# Substitutions in an antibody Fv against an antibiotic biosynthesis monooxygenase

The target was an antibiotic biosynthesis monooxygenase from Flavobacteriia.

Target sequence: MNNLPEKPAYAVLFISEREVDPAPEGYPEMDDATMKEVSTIEGFIGFDVARTGKDGIFISYWRNVKAIEEWKHNKLHKAAKAEGHARWYDAYRTVICKIEHFDDFRRK

Starting Fv, with heavy (HC) and light (LC) chains each numbered sequentially: VH: QVQLQESGPGLVKPSETLSLTCTVSGFSVSDSNWHWVRQAPGKGLEWLGVIYGDGSTDYNTPFTSRLTISVDTSKNQFSLKLSSVTAADTAVYYCARKKRNALAHWGQGTLVTVSS VL: EIVLTQSPDFQSVTPKEKVTITCRASQSVYYFLHWYQQKPDQSPKLLIKHVDELESGIPSRFSGSGSGTDFTLTINSLEAEDAATYYCQQYVSLPLTFGQGTKLEIK

Here is the predicted structure of the unmutated complex.
């Protein structure tokens, strides 16, 4: 879990079950490419990820809805979503949340 | 075009408070994240902290008890106070602006010497 | 905290040579890795952002590469004005951290 470099106003949750463990063919390469692409979007803040077997939770953090919409319409991201729907995921859920409270703790 | 300029006393006595101001022109101080970074003579860059557009702050762990970063929107400035200074706090102090998750704009820096 | 380790610390170089500087992170910084150039008595200047994106006005002889934990800054034909100290920096997690620096001098 990273200490985010900016306080977020929005979180996008992507909850998924991949079709195979450790990953479907092509998934790691596209995941890496989309991570590079999203890092360049003004208003993308950071993310958290947890995976256990085929199950995954990916949380992205955003400054505003404009940044989320820019990412939603990104060509690479749209291609990744299409591949995921067609081949990579048995199930997934996307939730867009406005953050009412944000607080951090890390034990030293 | 954004310009940042540090100002403040160049000499501070040990145990006193170092106080610096960064004057911002060409951009509203309320609309970005503003950072302080320092560099001891002959040494590397050390991040001190950030103030966000909403006035909240985050500080590097060693400085949490001594560092205060604040903003004055009426003067379009943000400031640094570092209390209880020692010779180890002698450095060039830079203010910087975040853009697209990089420190894209920097002030010219001001040397602060901590000495009796 | 994420530690960035540069190599080498110091290098004496001849104009027109290819120069390579490495940066290794103690944990993945993904693509939130930037390079700064600092000439003597000057403030740092953003050189390359997000691993390989040249900042506006930076000559094409500079390039960056890498991902995850291992990154490289390359100067493909060194010019005299490139004598400076170079820093990598991560912006994935607070505290923001810099590498210790690599000083290039002209021989």
């Amino acid at each position: 879990m990273n200490n985010l470099p900016e306080k977020p106003a929005y979180a996008v949750l992507f909850i998924s079950e991949r079709e195979v463990d450790p990953a479907p063919e092509g998934y790691p390469e596209m995941d890496d490419a989309t991570m590079k692409e999203v890092s360049t979007i003004e208003g993308f803040i950071g993310f958290d990820v947890a995976r256990t077997g085929k199950d995954g939770i990916f949380i992205s953090y955003w400054r505003n809805v404009k940044a989320i919409e820019e990412w939603k319409h990104n060509k690479l991201h749209k291609a990744a979503k299409a591949e995921g729907h067609a081949r990579w995921y048995d199930a997934y859920r996307t939730v867009i949340c406005k953050i009412e409270h944000f607080d951090d703790f890390r034990r030293k | 075009q954004v310009q940042l300029q540090e100002s403040g006393p160049g000499l501070v006595k040990p145990s006193e408070t170092l106080s610096l101001t960064c004057t911002v022109s060409g951009f509203s101080v309320s609309d970005s994240n503003w950072h302080w970074v320092r560099q001891a003579p002959g040494k590397g860059l050390e991040w001190l902290g950030v103030i966000y557009g909403d006035g909240s702050t985050d500080y590097n762990t060693p400085f949490t008890s001594r560092l205060t970063i604040s903003v004055d929107t009426s003067k379009n400035q943000f400031s640094l106070k570092l209390s209880s200074v020692t010779a180890a706090d002698t450095a060039v102090y830079y203010c910087a602006r975040k853009k697209r998750n990089a420190l894209a704009h920097w002030g010219q820096g001001t040397l602060v010497t901590v000495s009796s | 905290e994420i530690v960035l380790t540069q190599s080498p610390d110091f290098q004496s170089v001849t104009p027109k040579e290819k120069v390579t500087i490495t940066c290794r992170a103690s944990q993945s910084v993904y693509y939130f890795l930037h390079w700064y150039q600092q000439k003597p008595d000057q403030s740092p200047k953003l050189l390359i952002k997000h691993v390989d994106e040249l900042e506006s006005g930076i000559p094409s002889r500079f390039s960056g590469s890498g991902s995850g934990t291992d990154f490289t800054l390359t100067i493909n034909s060194l010019e005299a004005e490139d004598a400076a100290t170079y820093y990598c920096q991560q912006y994935v997690s607070l505290p923001l951290t810099f590498g210790q620096g690599t000083k290039l001098e002209i021989k």

All structures and outcomes were predicted computationally, and none was confirmed by experiment.

1. The first mutant combined LC Y30P and LC H50D. The starting design, which served as the initial reference, had no reliable pose from which to assign contacts. Predicted affinity stood below that of the reference. The mutant could not be placed reliably either, leaving the loss unexplained.

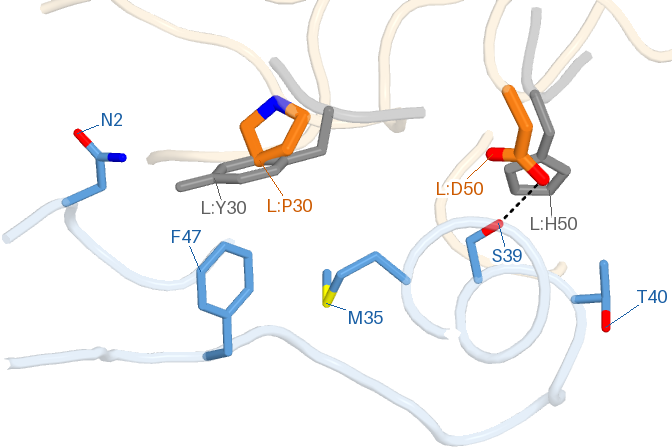
LC Y30P and H50D with target N2, M35, S39, T40 and F47 (old side chains gray, new ones orange, target residues blue). Dashes in these pictures mark polar contacts in a single prediction; a bond that most other predictions lack is treated as absent in the text.

2. LC S93Q lengthened a polar CDR-L3 residue whose partners were undefined. The modelled interaction was weakened. The pose remained uncertain and offered no structural reason.

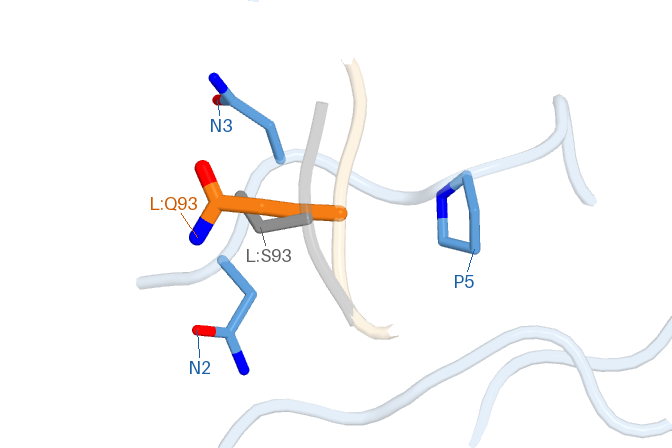
LC S93Q with target N2, N3 and P5.

3. HC K98E reversed a charge in CDR-H3, again without known contacts. Computed binding was worse than that of the reference. With neither complex well defined, no particular charge pair could be held responsible.

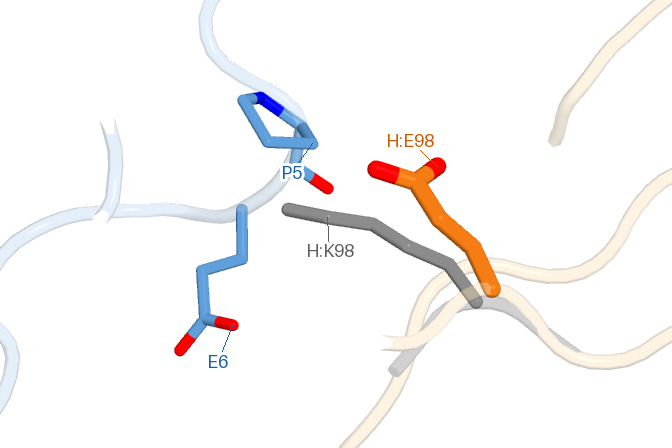
HC K98E with target P5 and E6, the old binder superimposed on the new pose.

4. HC K99R and HC N101Q conservatively replaced two CDR-H3 residues with no assignable partners. This mutant was expected to bind worse. Retaining charge and polarity was evidently not enough, but no dependable pose showed why.

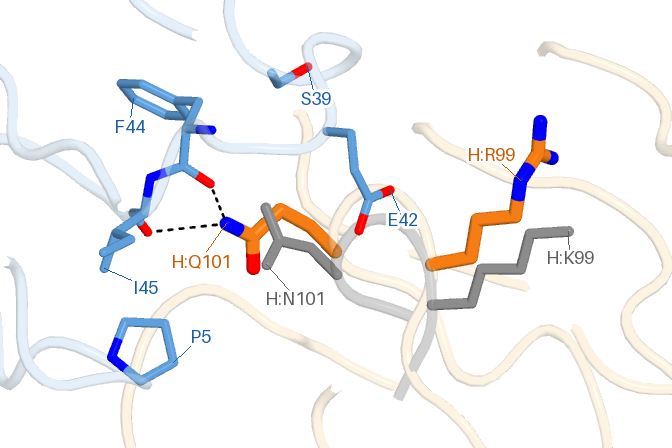
HC K99R and N101Q with target P5, S39, E42, F44 and I45.

5. HC Y52R replaced a CDR-H2 tyrosine of undetermined contacts with arginine. Predicted affinity rose, and the mutant became the reference. A defined pose emerged, in which HC R52 hydrogen-bonded to the backbone of target P5 and lay against target E6. A long, positively charged hydrogen-bond donor probably suited this loop, which offered a carbonyl beside an acidic side chain.

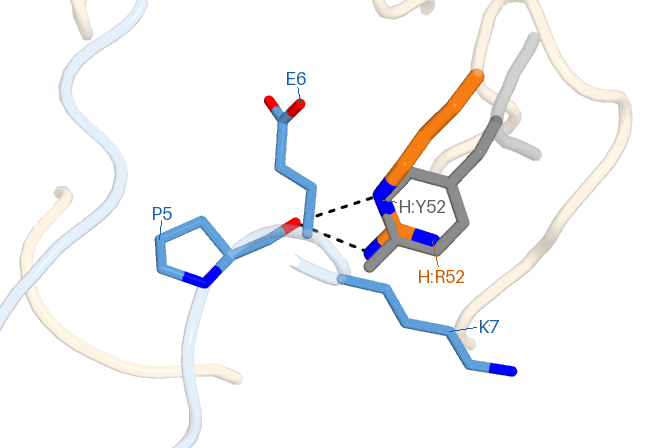
HC Y52R with target P5, E6 and K7.

6. LC F32R and LC H50L altered a CDR-L1 ring resting on target S39 and F44 and a CDR-L2 ring resting on target S39 and T40. Predicted affinity stood far below that of the reference, and the pose became uncertain. Burying a charge beside target F44 or losing the histidine's fit could have been responsible, but the two were not separated.

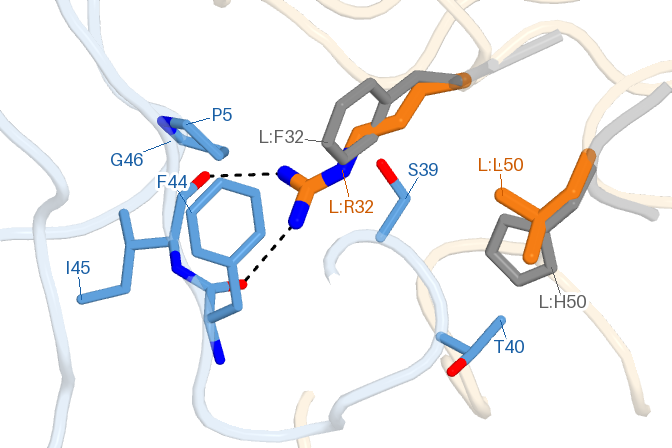
LC F32R and H50L with target S39, T40, F44 and nearby residues.

7. LC V92Q changed a CDR-L3 valine that only grazed target N2, N3 and P5. The modelled interaction was greatly weakened, and no reliable pose remained. Such slight contacts did not explain so large a loss.

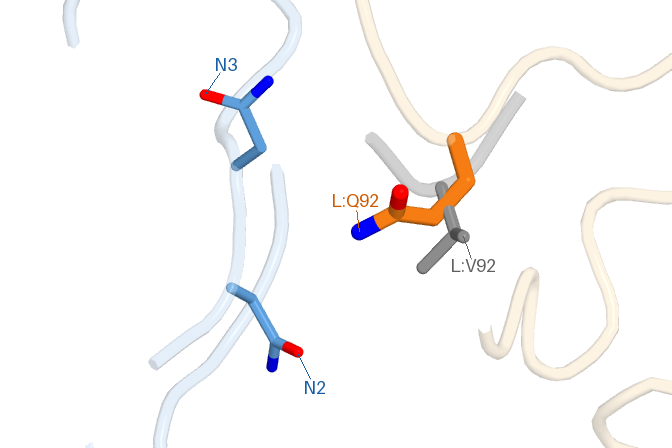
LC V92Q with target N2 and N3.

8. LC V92A shortened the same valine at the edge of the target's N-terminus. Computed binding was much worse than that of the reference, again without a settled pose. Since both a longer and a shorter residue fared badly, the branched valine may have helped to shape CDR-L3.

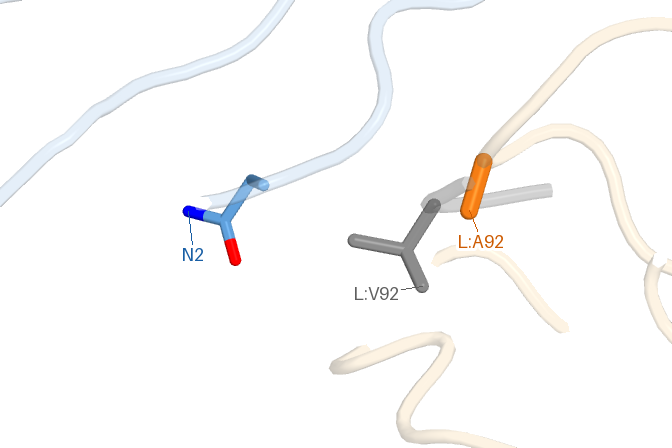
LC V92A with target N2.

9. HC N33D replaced a CDR-H1 asparagine hydrogen-bonded to target E6, while LC F32M replaced the ring against target S39 and F44. The mutant was expected to bind better and became the reference. HC D33 formed a salt bridge with target R63, and HC R52 gained one with target E6, although each also lay near a like charge. LC M32 retained the ring's partners. Hydrogen bonds from HC K98 to target E42 and from LC L94 to target N3 were lost, as was LC S93 packing against target N2. The paired salt bridges plausibly outweighed these costs, though neither substitution was tested alone.

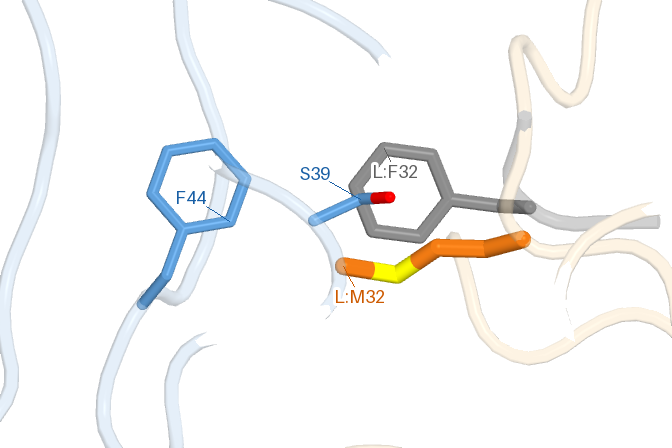
LC F32M with target S39 and F44.

10. LC H50Q removed the ring lying against target S39 and T40, and LC L94F enlarged a CDR-L3 leucine touching target P5. Predicted affinity fell sharply, and the Fv could no longer be placed with confidence. Lost packing at the helix or crowding at the proline were both possible causes.

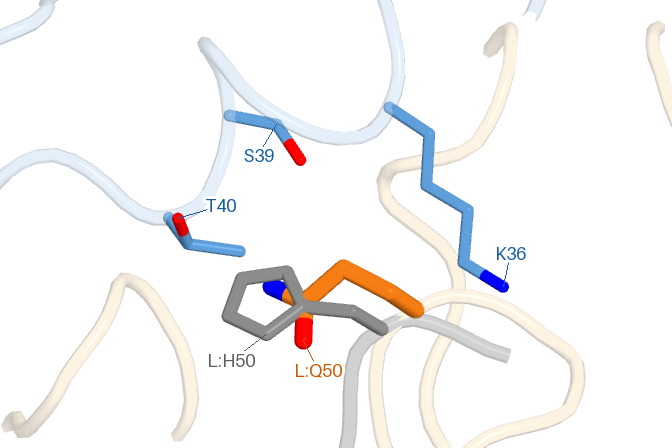
LC H50Q with target K36, S39 and T40.

11. LC Y30L replaced a CDR-L1 tyrosine resting on target F47, and LC V92A trimmed the valine skirting target N2 to P5. Predicted affinity stood below that of the reference. LC L30 still reached target F47, LC A92 lost touch with target N2, and HC D33 approached the like-charged target E42. The alanine's earlier cost made it a plausible cause, leaving the leucine's effect unresolved.

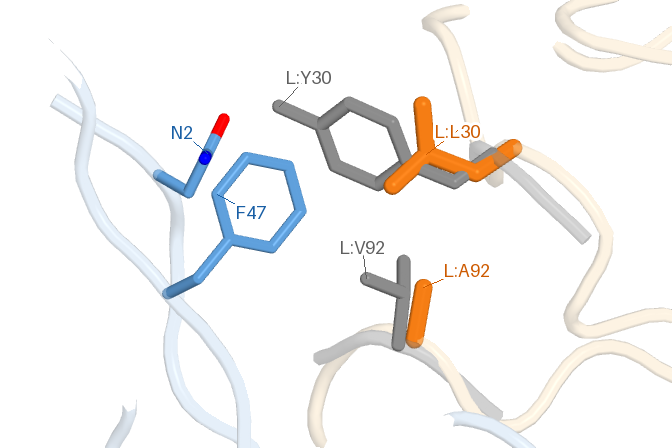
LC Y30L and V92A with target N2 and F47.

12. HC R52E reversed the charge of the arginine that bonded to the backbone of target P5, paired with target E6 and lay near target R63. The modelled interaction was severely weakened, with no dependable pose. Glutamate could not donate that hydrogen bond and probably repelled target E6, outweighing any attraction to target R63.

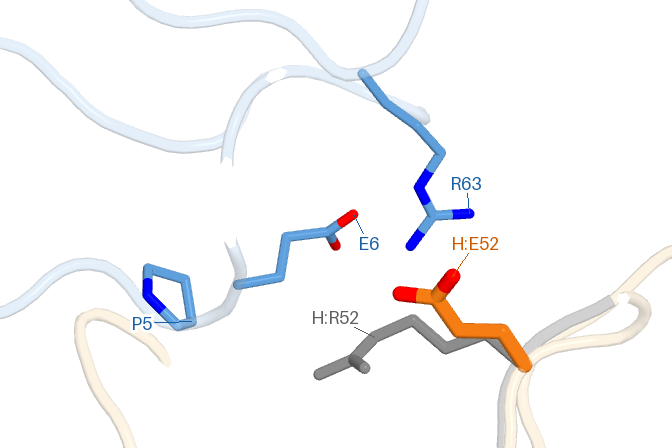
HC R52E with target P5, E6 and R63, the mutant superimposed on the reference pose.

13. HC R52Y restored tyrosine at the position engaging target P5 and E6, while LC Y30F removed the hydroxyl from the ring touching target F47. Computed binding was far worse than that of the reference, and the pose was undefined. Loss of the arginine was the likelier cause, given the single substitutions at that position.

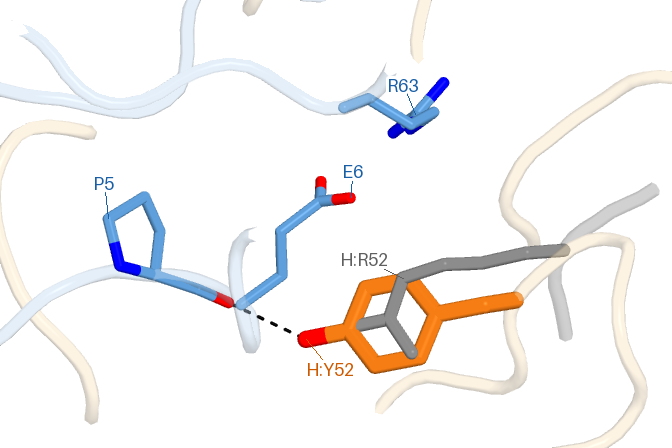
HC R52Y with target P5, E6 and R63.

14. HC N101M replaced a CDR-H3 amide hydrogen-bonded to the backbone of target S39 and I41. The mutant was expected to bind about as well as the reference, which was retained. HC M101 lay against target E42 and bonded to it through its own backbone, and LC Y91 gained a hydrogen bond to the backbone of target S39. These gains apparently offset the lost amide bonds, the loss of HC R100 packing against target T40, and the approach of HC D33 to target E42.

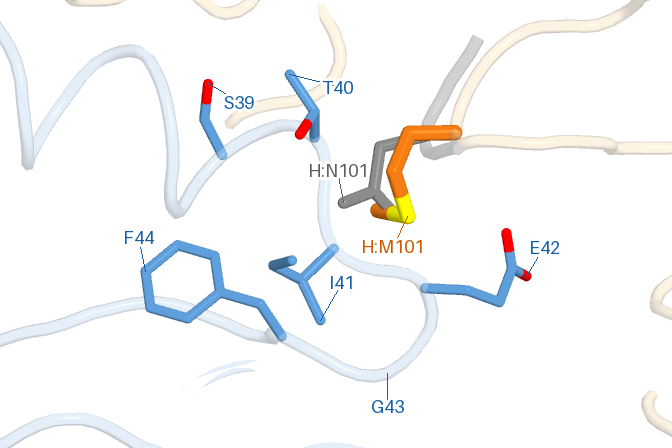
HC N101M with target S39 through F44.

15. HC R100K replaced a CDR-H3 arginine that lay against target T40, hydrogen-bonded to its side chain and backbone, and used its own backbone to bond to target E42. Alongside it, LC V92Y enlarged the valine grazing target N2 to P5. Predicted affinity fell. HC K100 kept only the bond to target E42, whereas LC Y92 gained packing and a hydrogen bond with target N2, and LC Y91 bonded to target S39. Lysine's inability to reproduce the guanidinium contacts, loss of the valine, or both may have outweighed these additions.

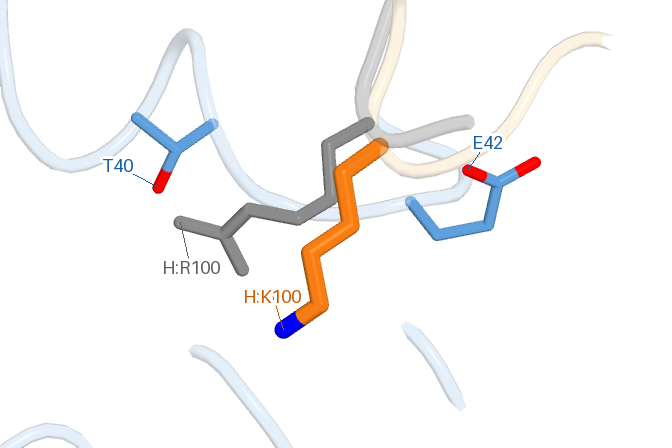
HC R100K with target T40 and E42.

16. HC G53I replaced a CDR-H2 glycine with no persistent target contact, and LC E53I replaced a CDR-L2 glutamate that brushed target T40. Predicted affinity stood above that of the reference, and both substitutions were carried forward. HC I53 made only marginal contact with target R63, as did LC I53 with target T40, while LC Y31 gained packing against target M35. The benefit may therefore have been indirect, and it could not be assigned to either isoleucine.

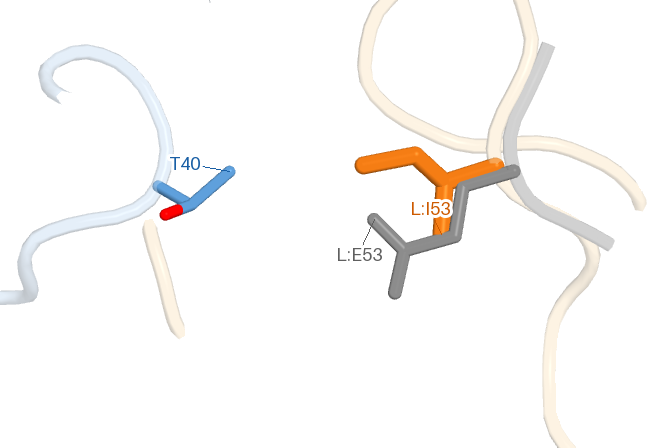
LC E53I with target T40.

17. HC A102V enlarged a CDR-H3 residue lacking stable target contacts, and LC M32F replaced the methionine against target S39 and F44. The modelled interaction was essentially preserved, and the reference was kept. HC V102 made no lasting contact, LC F32 had the same partners as methionine, and the LC H50 hydrogen bond moved from the backbone of target S39 to its side chain. Either hydrophobic residue seemed acceptable at LC 32, suggesting without proof that HC N33D had mattered more in mutant 9.

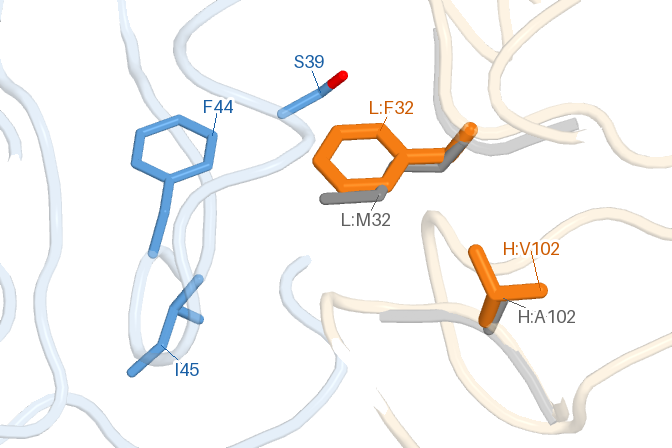
LC M32F and HC A102V with target S39, F44 and I45.

The best design was mutant 16, carrying HC N33D, Y52R and G53I with LC F32M and E53I. Its predicted binding was far better than that of the starting design, and its interface was modelled with moderate confidence.

Final sequence: VH: QVQLQESGPGLVKPSETLSLTCTVSGFSVSDSDWHWVRQAPGKGLEWLGVIRIDGSTDYNTPFTSRLTISVDTSKNQFSLKLSSVTAADTAVYYCARKKRNALAHWGQGTLVTVSS VL: EIVLTQSPDFQSVTPKEKVTITCRASQSVYYMLHWYQQKPDQSPKLLIKHVDILESGIPSRFSGSGSGTDFTLTINSLEAEDAATYYCQQYVSLPLTFGQGTKLEIK

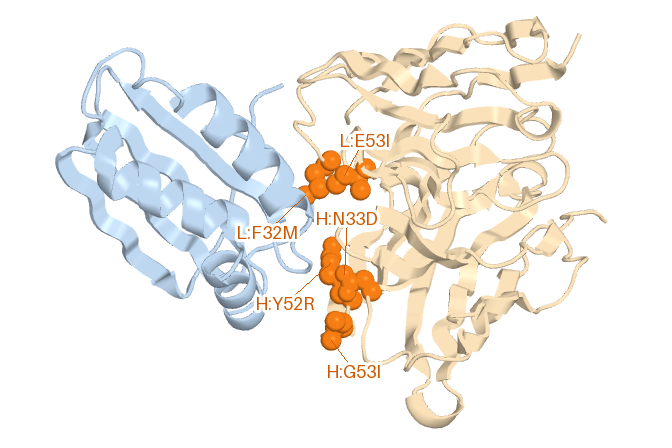
The final complex, with the target pale blue, the Fv pale orange and side chains differing from the start as orange spheres.

The predictions most clearly favored arginine at HC 52, facing target P5 and E6, accompanied by aspartate at HC 33 opposite target R63. Along target S39 to F44, the favored design placed hydrogen-bond donors, HC R100 and N101, with the arginine also pairing with target E70. Methionine was tolerated at HC 101.

Around the target's D32 to T40 helix, the models favored mainly aromatic or hydrophobic packing: LC Y30 against target M35, F44 and F47, LC Y31 against target D32, M35 and K36, methionine or phenylalanine at LC 32, and histidine at LC 50. LC D52 paired with target K36, LC Y91 and L94 covered target P5, and isoleucines at HC 53 and LC 53 were favored jointly.

The predictions argued against glutamate or tyrosine at HC 52 and against replacing LC V92, despite its sparse contacts. HC K100, LC R32, LC F94 and replacements of LC Y30 or H50 also warranted caution, although each was tested only alongside another substitution.